Student: The target is bacterial flagellar hook-basal body complex protein FliE: MIKAINSLSSGEIAGIKASERVRESVQSFQQVLKEFIKDVNELQLEAGEAVEKAITGEINDIHDVMIAVEKAKTSFELLMEVRNKMLEAYKELMRLQV

The starting minibinder is: MEELRKKLEKKSPEDLIEVGKKYLEGLIEIAENGQPSLAKAAKHQLEEIDKLPPEEQAEALIDLIIVAAEELRKAEKEEEQ

Tutor: All structures and binding outcomes here are computed rather than measured.

Student: Binder Lys11 hydrogen-bonds to target Leu93's backbone and touches Met94, while binder Leu38 packs against target Phe29, Val32, Leu33 and Phe36. What happens to binding with K11F and L38R?

Tutor: Predicted binding drops sharply, and no reliable complex emerges. Putting a charged arginine into that hydrophobic patch is a likely cause, though K11F may contribute.

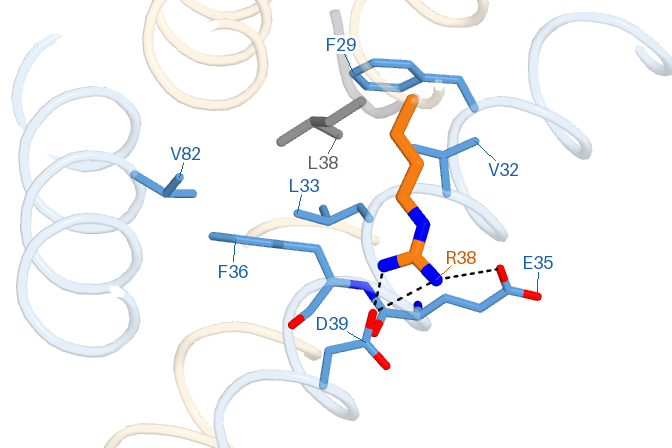
L38R near target Phe29, Val32, Leu33 and Phe36, with the old side chain gray, the new one orange and target residues blue. In every panel, a dashed line is a polar contact in that particular model; the text follows the consensus of the predictions, so the two can differ.

Student: Binder Tyr23 lies against target Lys85, Met86 and Ala89, and binder Ala31 grazes target Leu78. Is binding worse after Y23F and A31L?

Tutor: No, it is predicted to be about the same. Phe23 keeps those partners, suggesting the hydroxyl is dispensable. Leu31 reaches target Leu78 and Val82 without evident benefit. The parent sequence stays.

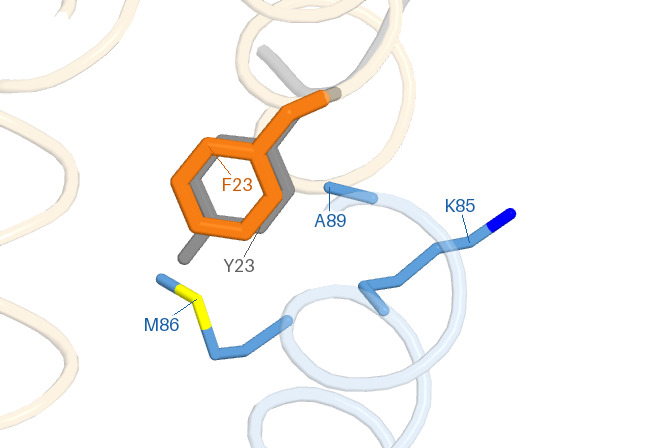
Y23F beside target Lys85, Met86 and Ala89.

Student: Binder Gln45 packs against target Ser25 and Val26, hydrogen-bonding to the serine and the valine's backbone. Does Q45V hurt or help?

Tutor: It helps predicted binding and enters the parent sequence. Val45 loses both hydrogen bonds but keeps the packing, and binder Ala42 now meets target Phe29. A compact nonpolar side chain probably suits this largely hydrophobic surface better.

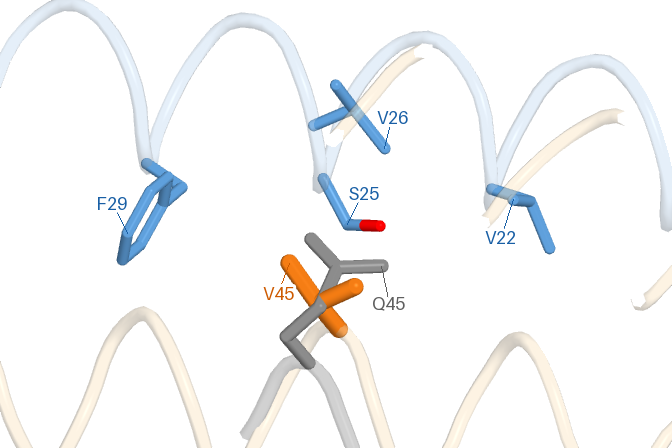
Q45V near target Ser25, Val26 and Phe29.

Student: Binder Glu48 now rests on target Val22, and binder Leu72 on target Arg83 and Met86. How does a design with E48D and L72K compare with the parent sequence?

Tutor: It falls far behind in the prediction, with no dependable bound structure. Lys72 might be repelled by target Arg83, but the shorter Asp48 could also matter.

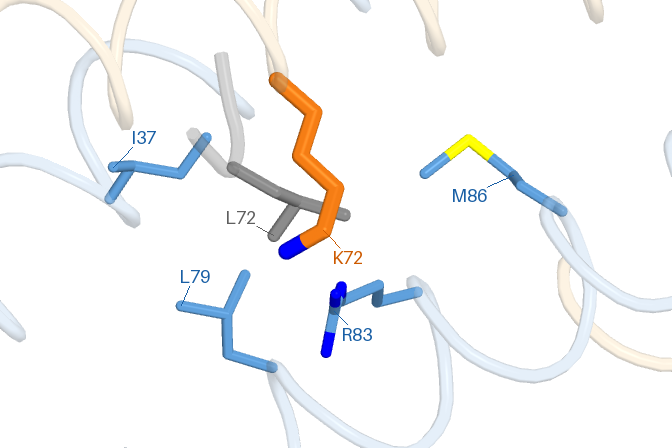
L72K near target Arg83 and Met86.

Student: Binder Leu4 contacts target Tyr90, and binder Gln35 contacts target Phe36. Is binding better after L4I and Q35R?

Tutor: Not better; the prediction is essentially unchanged. Ile4 only brushes target Tyr90, while Arg35 retains target Phe36 and forms a salt bridge with Asp39. These changes may be minor or may cancel. Neither is kept.

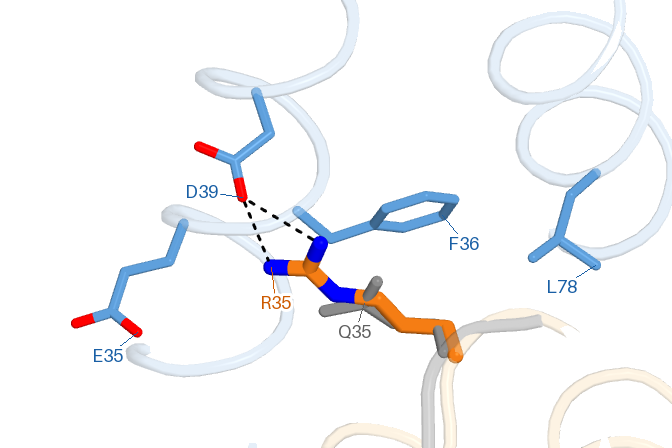
Q35R beside target Phe36 and Asp39.

Student: Binder Leu38 sits in the target's patch around Phe29 and Phe36, and binder Glu78 skims target Asn41. Do L38F and E78D cost us anything?

Tutor: No, predicted binding holds, and the parent sequence stays. Phe38 keeps leucine's partners and adds target Val82, while Asp78 has no lasting contact. The patch apparently accepts a larger hydrophobe.

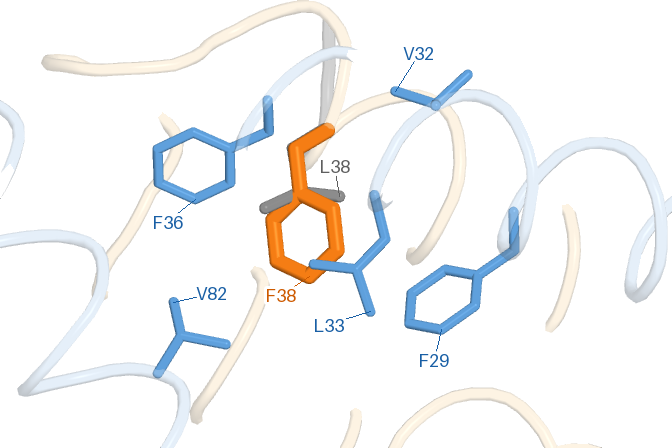
L38F among target Phe29, Val32, Leu33, Phe36 and Val82.

Student: Binder Leu52, in a loop, touches target Ala18 and Val22, and binder Ala69 touches target Met86. What if I introduce L52W and A69F?

Tutor: Modelled binding decreases. Trp52 keeps the same partners, and Phe69 adds target Leu87 and Tyr90. The contacts don't explain the loss, though either bulky ring might strain the fit.

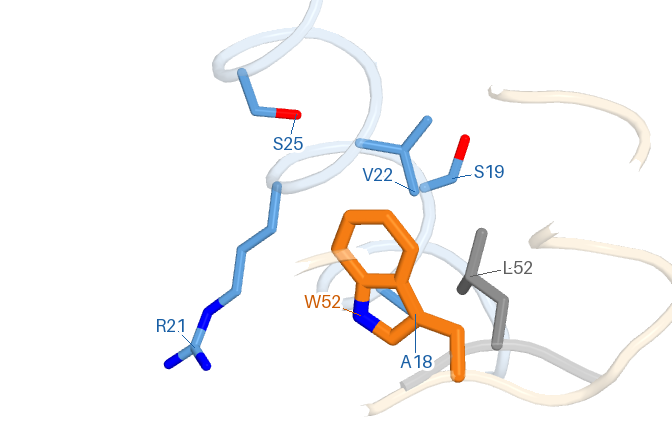
L52W beside target Ala18 and Val22.

Student: Binder Lys22 forms a salt bridge with target Glu92. Is the design a worse binder after K22V?

Tutor: No, its expected binding is similar. Val22 makes no stable target contact, so the bridge probably contributes little, as is common when water competes for the charges. The parent sequence keeps lysine.

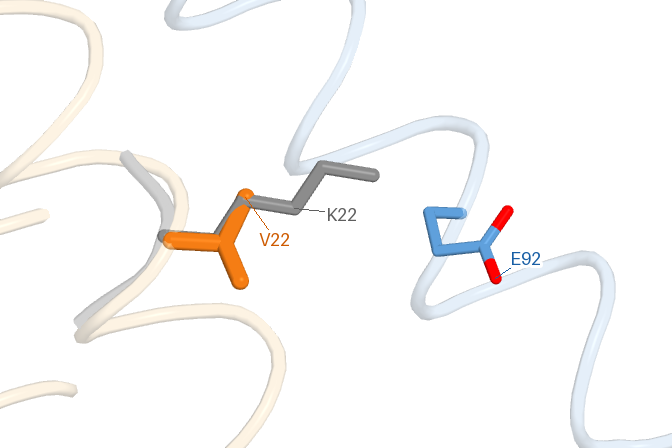
K22V near target Glu92.

Student: Binder Gln35 leans on target Phe36 from a loop. Does Q35S hurt or help?

Tutor: Neither, by prediction, so it isn't kept. Ser35 still touches target Phe36, suggesting that a long side chain is unnecessary here.

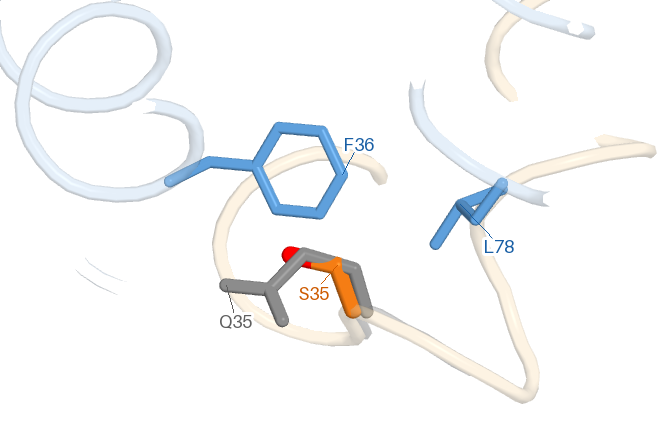
Q35S near target Phe36 and Leu78.

Student: Binder Glu48 packs against target Val22. How does E48Q stack up against the parent sequence?

Tutor: Roughly level in computed binding, and glutamate stays. Gln48 contacts target Arg21, Val22 and Ser25. The negative charge appears optional, at least when side-chain length is preserved.

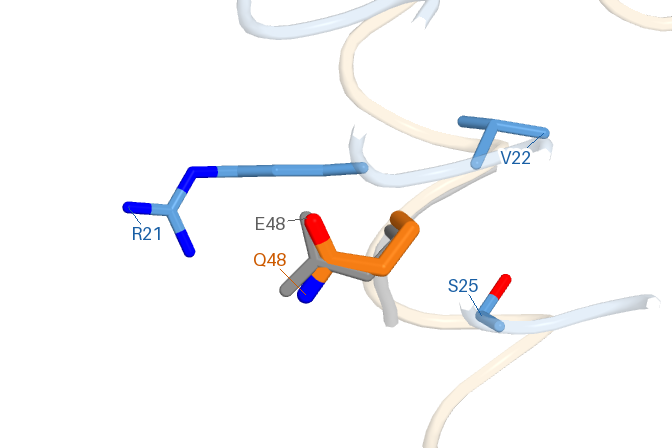
E48Q beside target Arg21, Val22 and Ser25.

Student: Binder Asp15 rests against target Leu96, and binder Glu79 hardly reaches target Phe76. Is binding better after D15N and E79F?

Tutor: Better, yes, in the prediction, and both join the parent sequence. Asn15 stays on target Leu96, while Phe79 packs against target Val40, Asn41, Phe76 and Leu79. The added packing could help, as could removing acids from beside hydrophobic residues. Neither mutation can take sole credit.

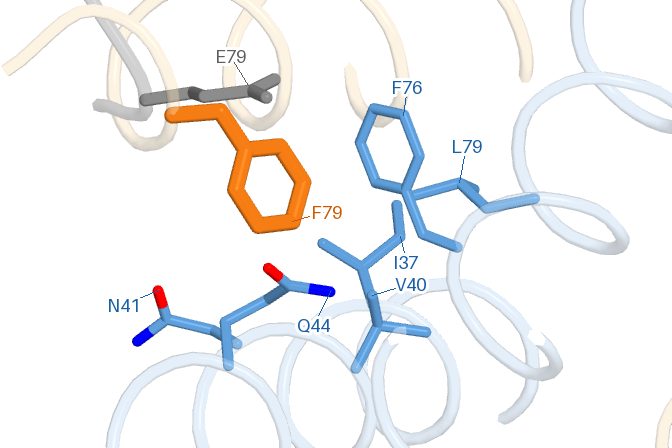
E79F among target Val40, Asn41, Phe76 and Leu79.

Student: Binder Leu4 touches target Tyr90, and binder Leu72 touches target Arg83 and Met86. Do L4I and L72Q cost any binding?

Tutor: No, modelled binding holds, though neither is adopted. Ile4 pulls back from target Tyr90, and Gln72 keeps only target Arg83. Tolerating neutral glutamine fits the idea that lysine's charge is the trouble here, without proving it.

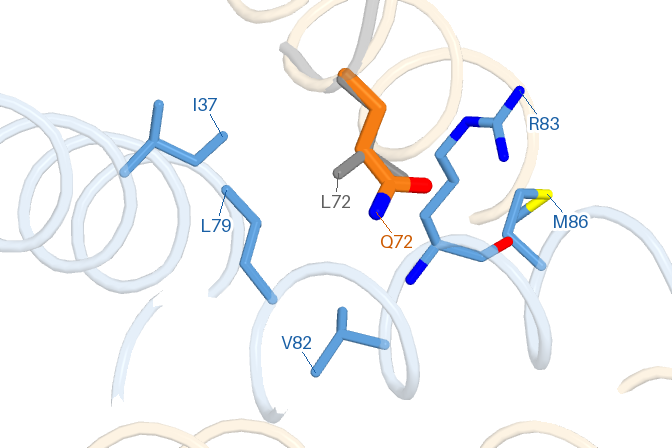
L72Q near target Arg83 and Met86.

Student: Binder Phe79 covers target Val40, Asn41, Phe76 and Leu79. What happens with F79R?

Tutor: Predicted binding stays put, although Arg79 retains only target Phe76. The ring's broad packing therefore seems inessential, and the earlier gain may owe more to losing glutamate or to D15N. Phenylalanine remains in the parent sequence.

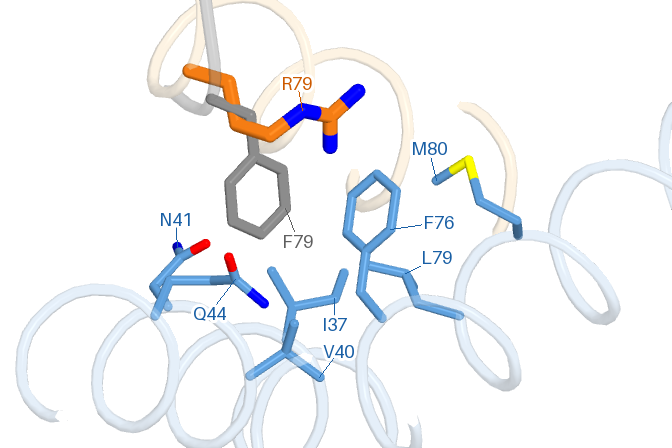
F79R near target Val40, Asn41, Phe76 and Leu79.

Student: Binder Gln35 meets target Phe36, and binder His44 meets target Ser25. Is binding worse after Q35N and H44E?

Tutor: No, it is computed to be much the same, and neither carries forward. Asn35 keeps target Phe36, while Glu44 scarcely touches target Ser25, suggesting that the histidine contact matters little.

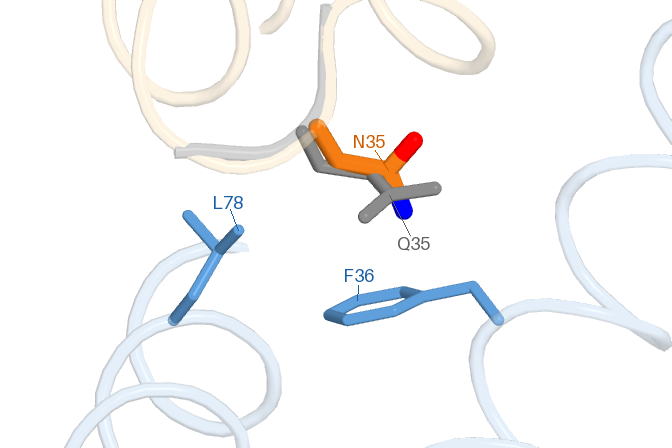
Q35N near target Phe36 and Leu78.

Student: Binder Val19 packs against target Ala89, Glu92 and Leu93, and binder Asp63 grazes target Val26. Do V19G and D63E hurt or help?

Tutor: They hurt predicted binding. Gly19 has no steady contact, Glu63 still only grazes target Val26, and binder Val67 loses touch with that valine. Glycine probably leaves a gap and weakens its helix, although D63E may share responsibility.

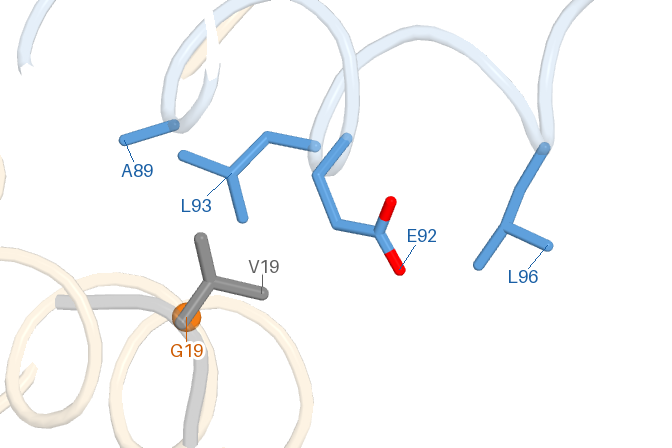
V19G near target Ala89, Glu92 and Leu93.

Student: Binder Leu38 fills the target's Phe29 patch. Binder Glu71 hydrogen-bonds to target Gln30 and packs against it, Leu33 and Lys34. How do L38R and E71V compare with the parent sequence?

Tutor: Far behind it, by prediction. Arg38 gains a salt bridge to target Asp39 and a hydrogen bond to Val32's backbone, but abandons Phe29 and Leu33. Val71 loses target Gln30. Both designs containing L38R fare badly, which points to lost hydrophobic packing, though each carries another mutation.

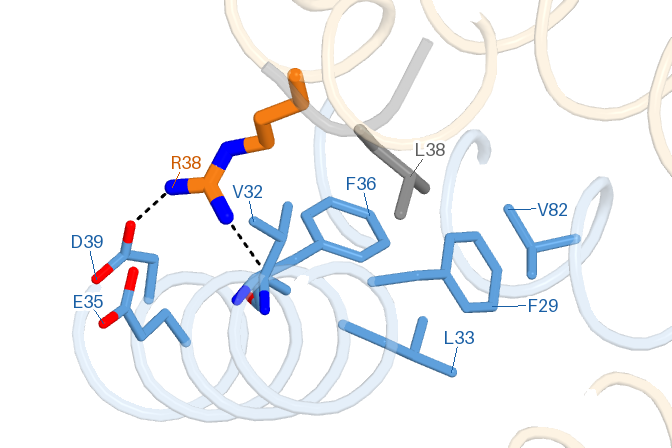
L38R near target Phe29, Val32, Leu33, Phe36 and Asp39.

Student: Binder Lys11 hydrogen-bonds to the backbone of target Leu93 and Leu96 and touches Met94. Binder Tyr23 lies on target Lys85, Met86 and Ala89. Is binding better after K11V and Y23F?

Tutor: Yes, predicted binding improves, and both are kept. Val11 packs against target Leu93 and Gln97, and Phe23 keeps tyrosine's partners. Binder Leu8 gains target Leu93, binder Lys10 makes a backbone hydrogen bond with target Val98, and binder Lys22 loses its salt bridge. Closer packing around the target's C-terminus may explain the gain, but K11V is never tested alone.

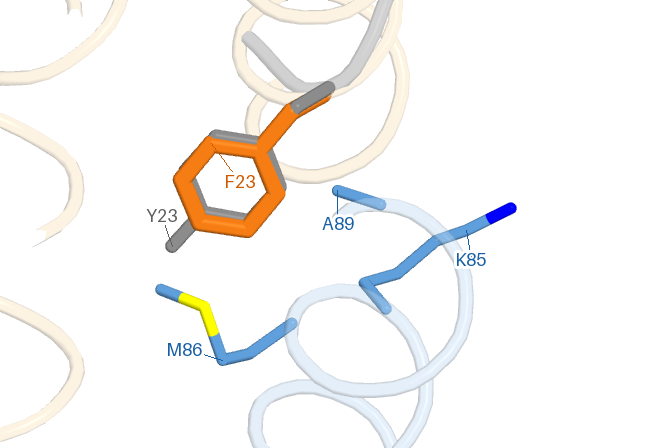
Y23F beside target Lys85, Met86 and Ala89.

Student: Which design is best overall?

Tutor: The one carrying K11V, D15N, Y23F, Q45V and E79F, predicted to bind far better than the start: MEELRKKLEKVSPENLIEVGKKFLEGLIEIAENGQPSLAKAAKHVLEEIDKLPPEEQAEALIDLIIVAAEELRKAEKEFEQ

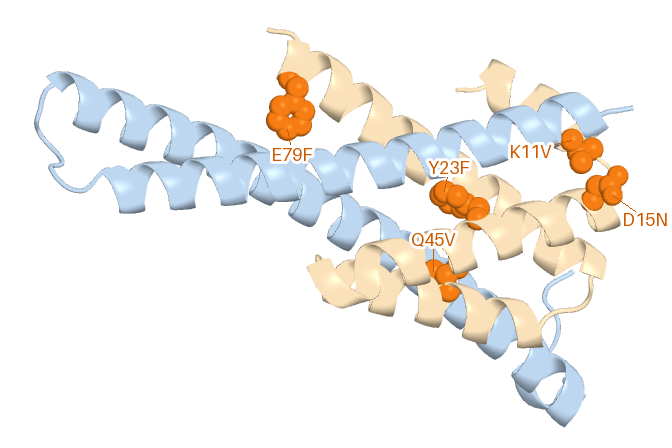
The whole final complex, with the target pale blue, the binder pale orange and side chains differing from the start as orange spheres.

Student: What does this target want from a binder?

Tutor: The predictions favor hydrophobic packing along its helices. At binder position 38, that means leucine or phenylalanine against target Phe29, Val32, Leu33 and Phe36. They favor valine at binder 45 against target Ser25 and Val26, an aromatic ring at binder 23 over target Met86, and valines at binder 11 and 19 around target Leu93.

Binder 15 and 79 do better in the predictions with both acids replaced, and 79 accepts phenylalanine or arginine. Binder 35 tolerates varied polar residues, and the charges at binder 22 and 48 seem optional.

On evidence from paired mutations, the predictions discourage arginine at binder 38, glycine at 19, Lys72 with Asp48, and Trp52 with Phe69. Extra contacts or salt bridges alone do not reliably improve predicted binding.